The target is the hydrogenase-2 operon protein HybG.

Target sequence: MCLAVPGKVIEINDTKASIEVGNVKREVYVQLVPEVKLGDYVLVHAGCAIEIVDEEEALKTLEILKEFAEDEIC

Starting binder sequence: SMYRQRMVRRIYGWLIEEWAELYKRLLVNILRMHGVSEKEIEALDVPNMTKDELLEQILKVTPGHHDFLFLHLDDMRN

Predicted starting complex, target first:
């Protein structure tokens, strides 16, 4: 799991949450960020959410990744 | 592909340039998750790291954790 890509929390069940990044869904542990809520964006390391980022930070991060993907060389 | 490590460095470099304070917090959180003591974390002086120092520390603690990034990059290109 990568720090560079914020995932949106779409489901929370006890110590686990499902996050969505584009079309990719992942299950992550959220005990390190117990204050997390549905709709929050999180950064994940080693299967655990470790930081909640606000929507502005998440969207800007995704914009940077989009620009980098458009500049991708084969 | 051996180009993945160079790509990861460029991406984090861009993100750190925009969000240095976020990535400082992330580094501390990762170190705690890995069991690094608070004393050892304090000795790194994360708040005063340059962007180059922060990048090297982020890369050091995330080896082999980038497959999801590249899956997401491929998705964004489509």
């Amino acid at each position: 799991m990568c720090l560079a890509v914020p995932g949106k929390v779409i489901e929370i069940n006890d110590t686990k949450a499902s996050i969505e990044v584009g079309n990719v869904k992942r299950e992550v542990y959220v005990q390190l960020v117990p204050e997390v809520k549905l709709g929050d964006y999180v950064l994940v390391h080693a299967g655990c959410a470790i930081e909640i980022v606000d929507e502005e930070e998440a969207l800007k991060t995704l914009e940077i990744l989009k620009e980098f993907a458009e500049d991708e060389i084969c | 592909s051996m180009y993945r490590q160079r790509m990861v460095r460029r991406i984090y470099g861009w993100l750190i340039e925009e969000w240095a304070e976020l990535y400082k917090r992330l580094l501390v959180n990762i170190l705690r998750m890995h069991g690094v003591s608070e004393k050892e974390i304090e000795a790194l002086d994360v708040p005063n790291m340059t962007k180059d120092e922060l990048l090297e520390q982020i890369l050091k603690v995330t080896p082999g954790h980038h497959d999801f990034l590249f899956l997401h990059l491929d998705d964004m290109r489509n």

Every structure and binding effect described here is predicted by computation, not measured.

What does L71E, in the binder's fifth helix, do to the complex?

Prediction: Computed binding is essentially unchanged. The leucine has no consistent contact with the target, whereas the glutamate rests on target V24 and forms a salt bridge with target R26. These contacts bring no net gain, so the starting design remains the parent sequence.

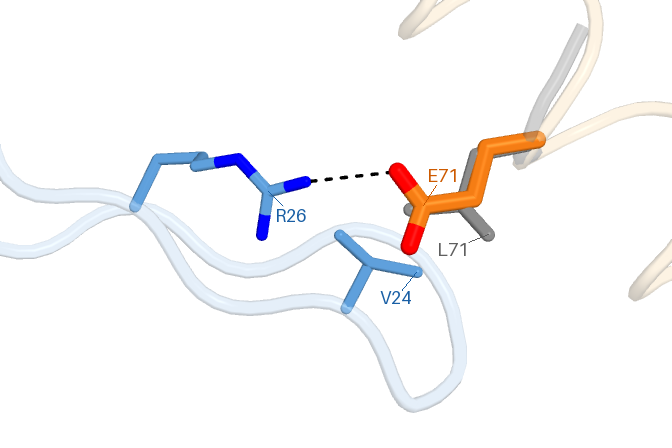
L71E beside target V24 and R26, with the old side chain gray, the new one orange and target residues blue. In every panel, a dashed line is a polar contact in that particular model; the text follows the consensus of the predictions, so the two can differ.

How does the binder respond to I30F in its second helix?

Prediction: The variant is predicted to bind worse and is set aside. The isoleucine fits against target L3, H45 and I50, while the phenylalanine variant cannot be placed reliably. A rigid aromatic ring may be too bulky for this site.

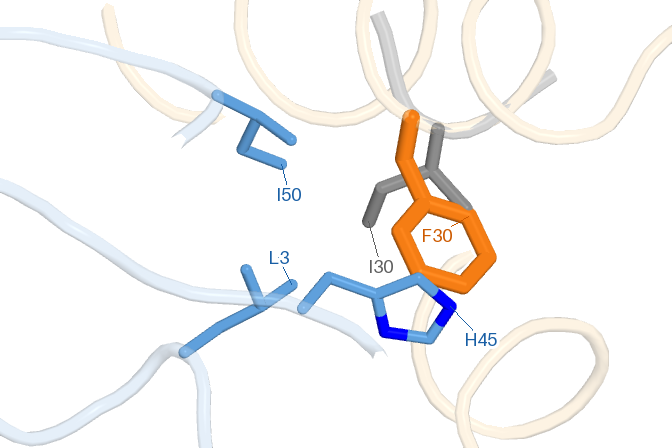
I30F laid onto the parent's pose, with target L3, H45 and I50.

What follows from W14R in the first helix?

Prediction: The calculation strongly favors this variant, which becomes the parent sequence. Arginine lies against target I64 and F68, as tryptophan does, and binder W19 gains a hydrogen bond to target T61. The contacts hardly explain so large an effect. Possibly arginine's hydrocarbon stem preserves the packing while its charged tip is better suited to water.

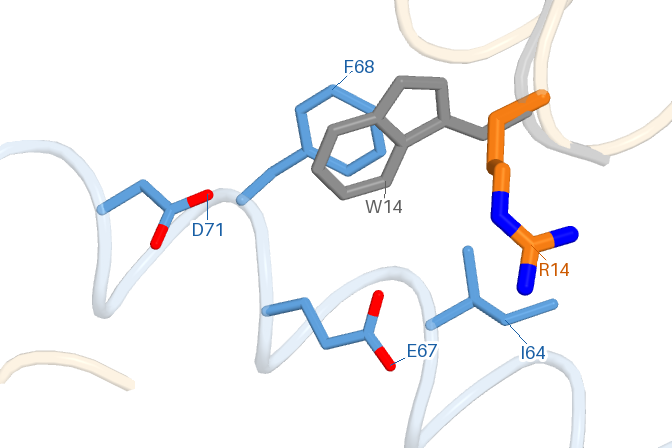
W14R with target I64, E67, F68 and D71.

How do L22M in the second helix and L73V in the fifth fare together?

Prediction: They are predicted to destabilize the complex, and neither is kept. Methionine retains the leucine's contacts with target L43, E51 and V53. The shorter valine still reaches target A69 but loses L65, and binder E18, Y23 and N29 also lose contacts. Looser packing may be responsible, but the two mutations cannot be judged separately.

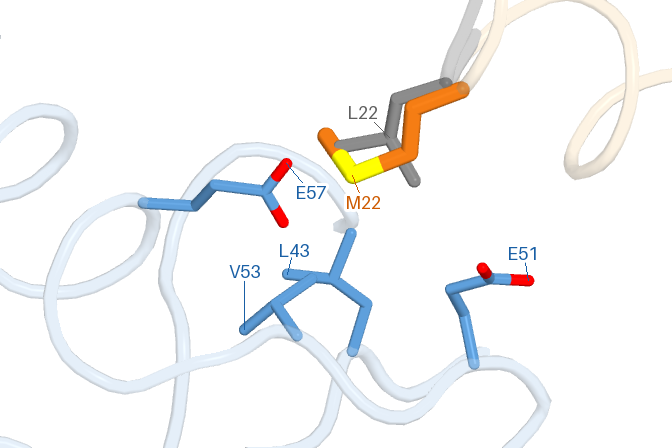
L22M with target L43, E51, V53 and E57.

What does L71E do in a binder that carries R14?

Prediction: It makes no appreciable difference to modelled binding, and the parent sequence stays. Leucine has no regular target partner, and here glutamate only grazes target R26. The hydrogen bond from binder W19 to target T61 disappears.

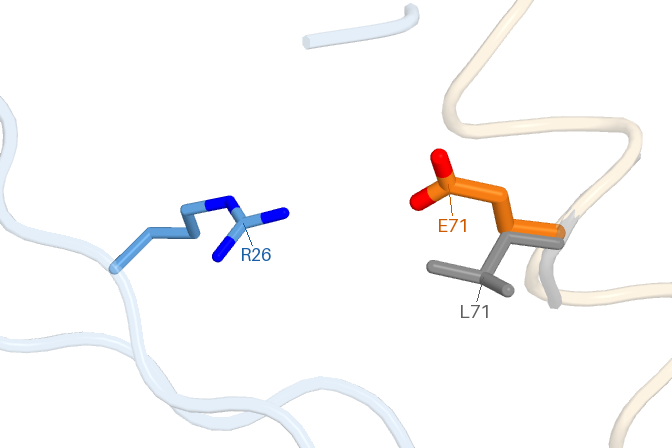
L71E with target R26.

What is the effect of N29K in the second helix?

Prediction: This variant is predicted to bind better, and K29 joins R14 in the parent sequence. Like asparagine, lysine touches target I50 and hydrogen-bonds to its backbone, but the hydrogen bond to target E51 becomes a salt bridge. The charge pairing plausibly outweighs contacts lost at binder E18, W19 and Y23.

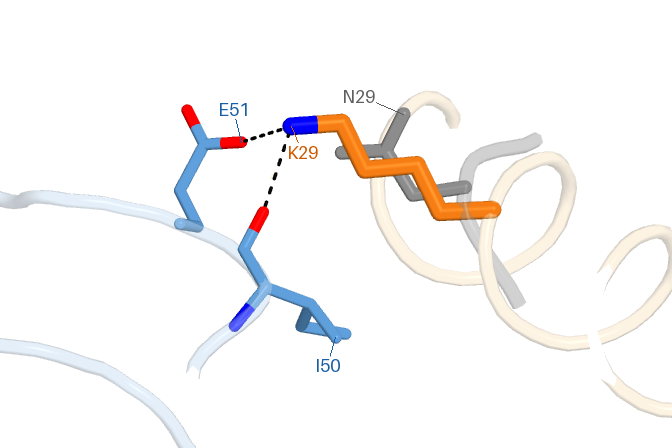
N29K with target I50 and E51.

What happens when K29R is combined with F70H in the fifth helix?

Prediction: The pair is strongly disfavored by the calculation and is dropped. In the parent, K29 engages target I50 and E51, while F70 makes no lasting target contact. The variant has no dependable binding pose, so its contacts cannot show which mutation matters.

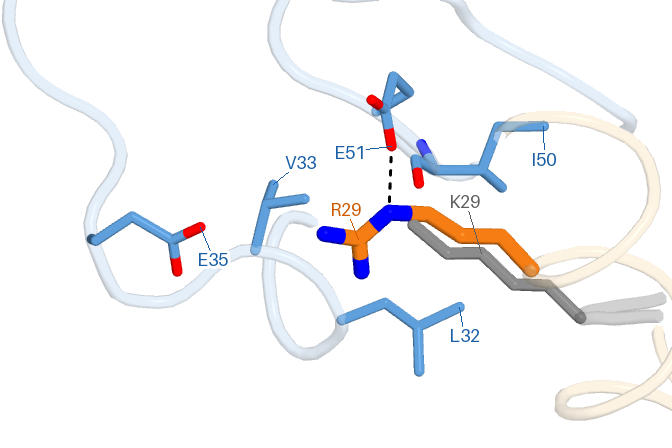
K29R with target L32, V33, E35, I50 and E51.

How does F70P fare as a single mutation?

Prediction: Much worse binding is predicted, so F70 stays. Although the phenylalanine has no steady partner on the target, the proline variant cannot be positioned with confidence. Proline lacks a backbone amide hydrogen and may distort the fifth helix. Since both variants replacing F70 fare badly, its ring may also support the binder's own fold.

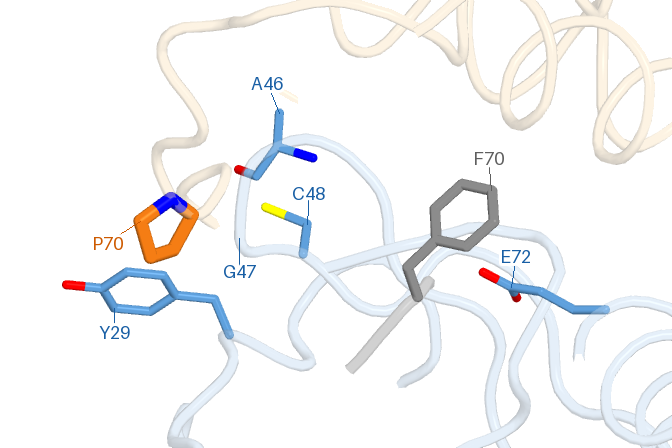
F70P laid onto the parent's pose, with target Y29, A46, G47, C48 and E72.

What comes of pairing E18V in the first helix with L22G in the second?

Prediction: The calculation disfavors the pair, leaving the parent sequence in place. Valine touches target I64 but gives up glutamate's salt bridge to target K60. Glycine loses leucine's packing against target L43, E51 and V53, and may loosen the helix. Either loss could contribute, and new hydrogen bonds from binder Y3 and Y12 apparently do not compensate.

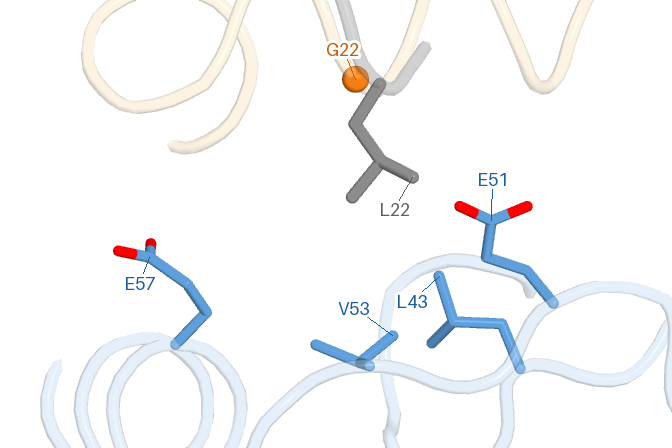
L22G with target L43, E51, V53 and E57.

How does the complex respond to L26K in the second helix plus R77L in the fifth?

Prediction: It is predicted to be less stable, and both mutations are discarded. Lysine keeps target L43 and forms salt bridges with target E51 and E57, but loses leucine's contact with I50. Meanwhile, binder R25 loses its own bridge to E51. L77 touches target A69 and I73 without arginine's hydrogen bond to A69 or bridge to E72. A charge in the greasy site at position 26 may be costly, though this variant does not isolate it.

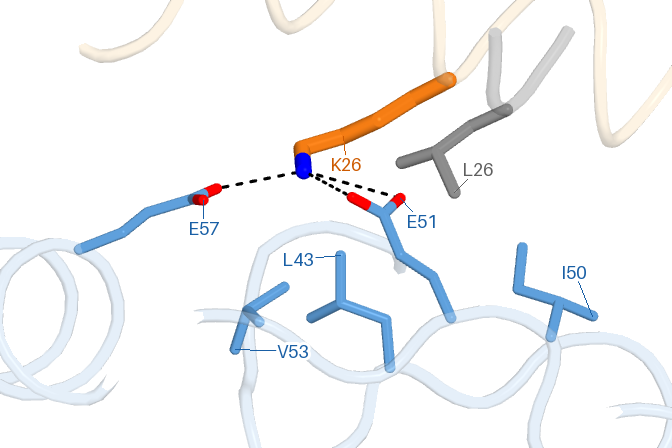
L26K with target L43, I50, E51, V53 and E57.

What do the adjacent fifth-helix mutations L71E and H72V do together?

Prediction: They are predicted to stabilize the complex greatly, and both enter the parent sequence. Unlike leucine, E71 contacts target V24 and bridges to target R26. V72 keeps histidine's contacts with target V5 and V21 and adds V24, while binder Y12 and Y23 gain hydrogen bonds to the target backbone. Nonpolar valine probably suits this valine cluster better than histidine does. L71E alone is neutral in earlier parents, which points to H72V or to cooperation between the two.

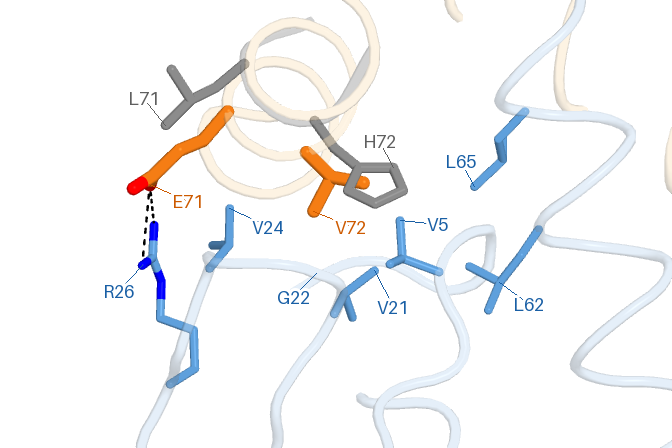
H72V and L71E with target V5, V21, G22, V24, R26, L62 and L65.

What does M76F, near the end of the fifth helix, change?

Prediction: Expected binding stays about level, and M76 is retained. Methionine lies against target L62, L65, K66 and A69. Phenylalanine keeps L65 and K66 but exchanges the others for target V21, apparently an even hydrophobic trade.

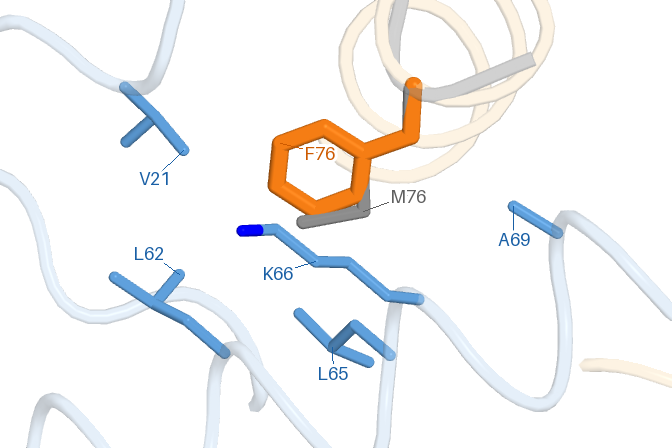
M76F with target V21, L62, L65, K66 and A69.

What if M76F is accompanied by I58V in the fourth helix?

Prediction: This variant is predicted to bind far worse and is not kept. The parent's I58 touches target L3 and its M76 meets the target helix around L65, but the variant's pose is uncertain. Because M76F alone is neutral, suspicion falls on I58V or the combination. The shorter valine may leave a gap beside target L3.

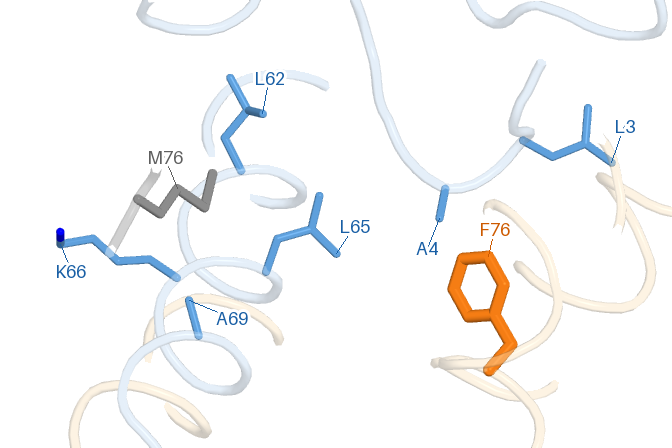
M76F laid onto the parent's pose, with target L3, A4, L62, L65, K66 and A69.

How does W19D, in the loop after the first helix, affect binding?

Prediction: The calculation has no clear preference, so W19 stays. Tryptophan spreads over target E57, K60, T61 and I64. Aspartate gives up that packing and sits near the like charge of E57, so the contacts do not explain why it is tolerated.

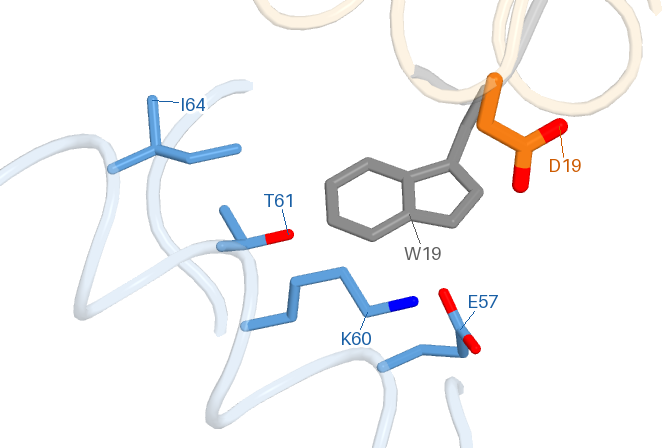
W19D with target E57, K60, T61 and I64.

What results from Y3F in the first helix together with R77K in the fifth?

Prediction: Predicted stability barely moves, and neither mutation is adopted. Phenylalanine reaches target C74, whereas tyrosine has no persistent contact. Lysine stays against target A69 but loses arginine's hydrogen bond to its backbone. Both effects may be small, or they may cancel.

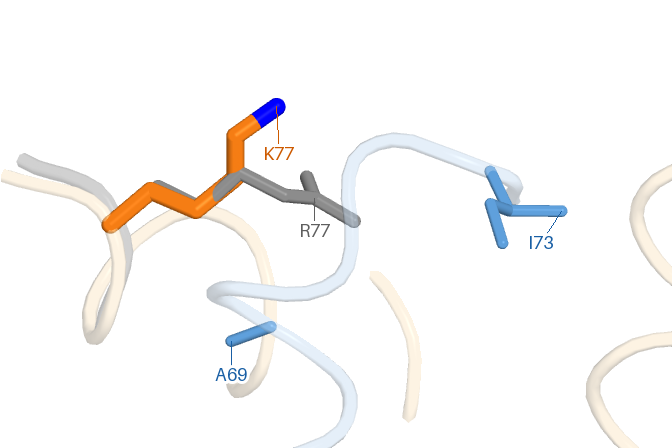
R77K with target A69 and I73.

What is the effect of the loop mutation W19S?

Prediction: The variant is expected to bind about as well as the parent sequence, which is kept. Serine replaces tryptophan's broad packing with a hydrogen bond to target E57. Together with W19D, this suggests that the large ring is dispensable despite its many contacts.

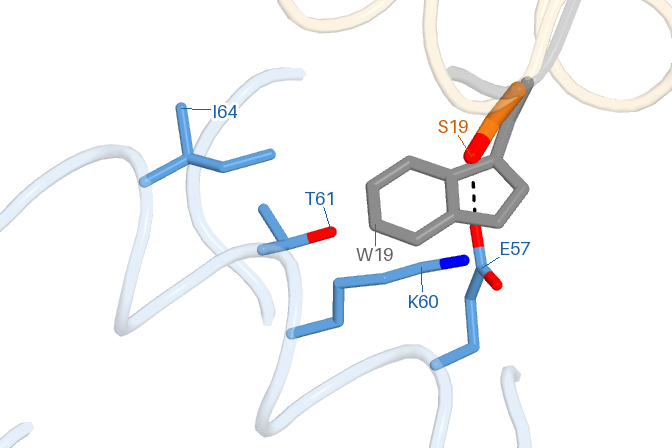
W19S with target E57, K60, T61 and I64.

How do E18F in the first helix and E71W in the fifth perform as a pair?

Prediction: Weaker binding is predicted, so both glutamates remain. Phenylalanine rests on target K60 and I64, and tryptophan on target V24, but the salt bridges to target K60 and R26 are gone. Aromatic packing seems a poor substitute at one or both sites, even with a new bridge from binder R14 to target E67.

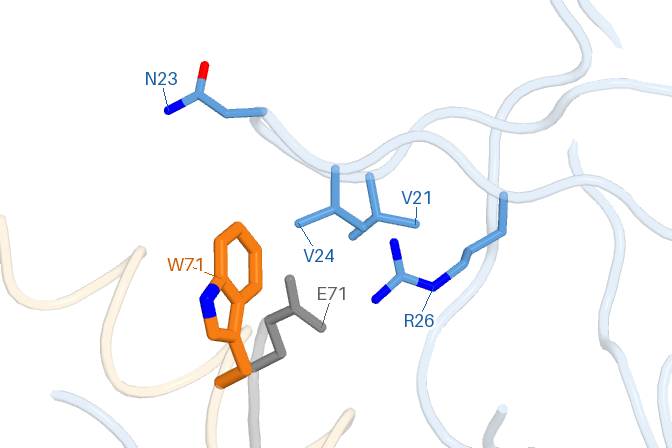
E71W with target V21, N23, V24 and R26.

What does R25H do in the second helix?

Prediction: It is neither favored nor disfavored by the calculation, and R25 stays. The salt bridge to target E51 becomes a hydrogen bond. That may suffice because binder K29 also pairs with E51.

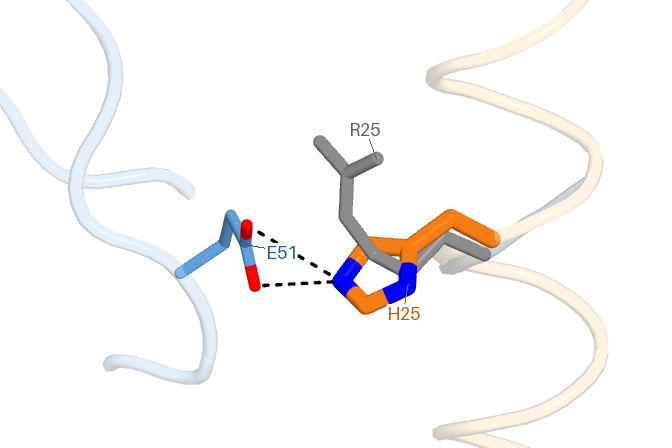
R25H with target E51.

How does R77K fare by itself?

Prediction: Modelled binding is much the same, and the parent sequence is unchanged. Lysine keeps the contact with target A69 and trades the hydrogen bond to its backbone for packing and a salt bridge with target E72. Either basic residue appears to serve here.

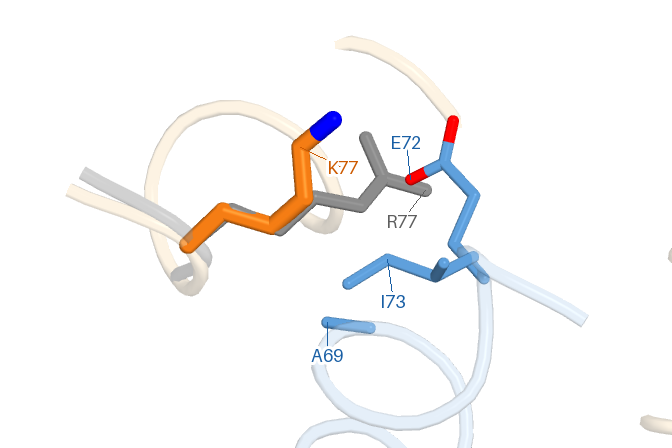
R77K with target A69, E72 and I73.

The best design overall carries W14R, N29K, L71E and H72V. Its interface is modelled with confidence, and it is predicted to bind far better than the start.

Final binder sequence: SMYRQRMVRRIYGRLIEEWAELYKRLLVKILRMHGVSEKEIEALDVPNMTKDELLEQILKVTPGHHDFLFEVLDDMRN

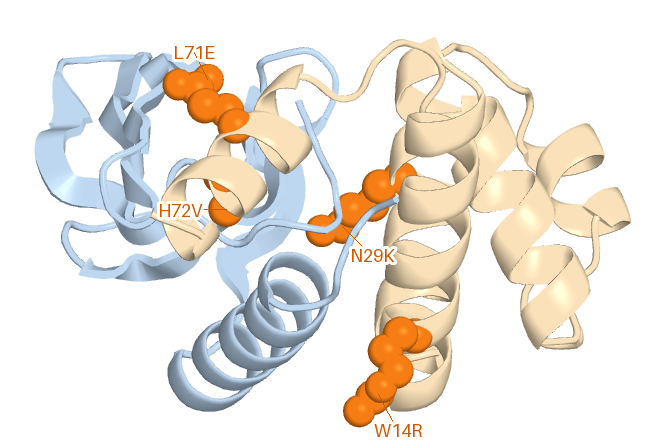
The final complex, with the target pale blue, the binder pale orange and side chains that differ from the start as orange spheres.

Against HybG, the predictions favor close-fitting nonpolar side chains bordered by complementary charges. Binder I30 and I58 gather around target L3, whose backbone hydrogen-bonds to binder Y12 and Y23. Binder L22 and L26 cover the target strand residues from I50 to V53, while I11, L15, L73 and M76 line the target helix around L65. Arginine is preferred to tryptophan at position 14, and lysine to asparagine at 29, opposite target E51. Valine at 72, facing the target's valine cluster, is favored together with glutamate at 71, facing target R26. Binder E18 supplies another charge pair with target K60.

Binder positions 19, 25, 76 and 77 tolerate the single substitutions tried. The predictions argue against phenylalanine at 30 and proline at 70. With less certainty, because these mutations come in pairs, they also discourage shortening residues 22, 58 or 73, putting a charge at 26, and replacing the glutamates at 18 and 71 with aromatic rings.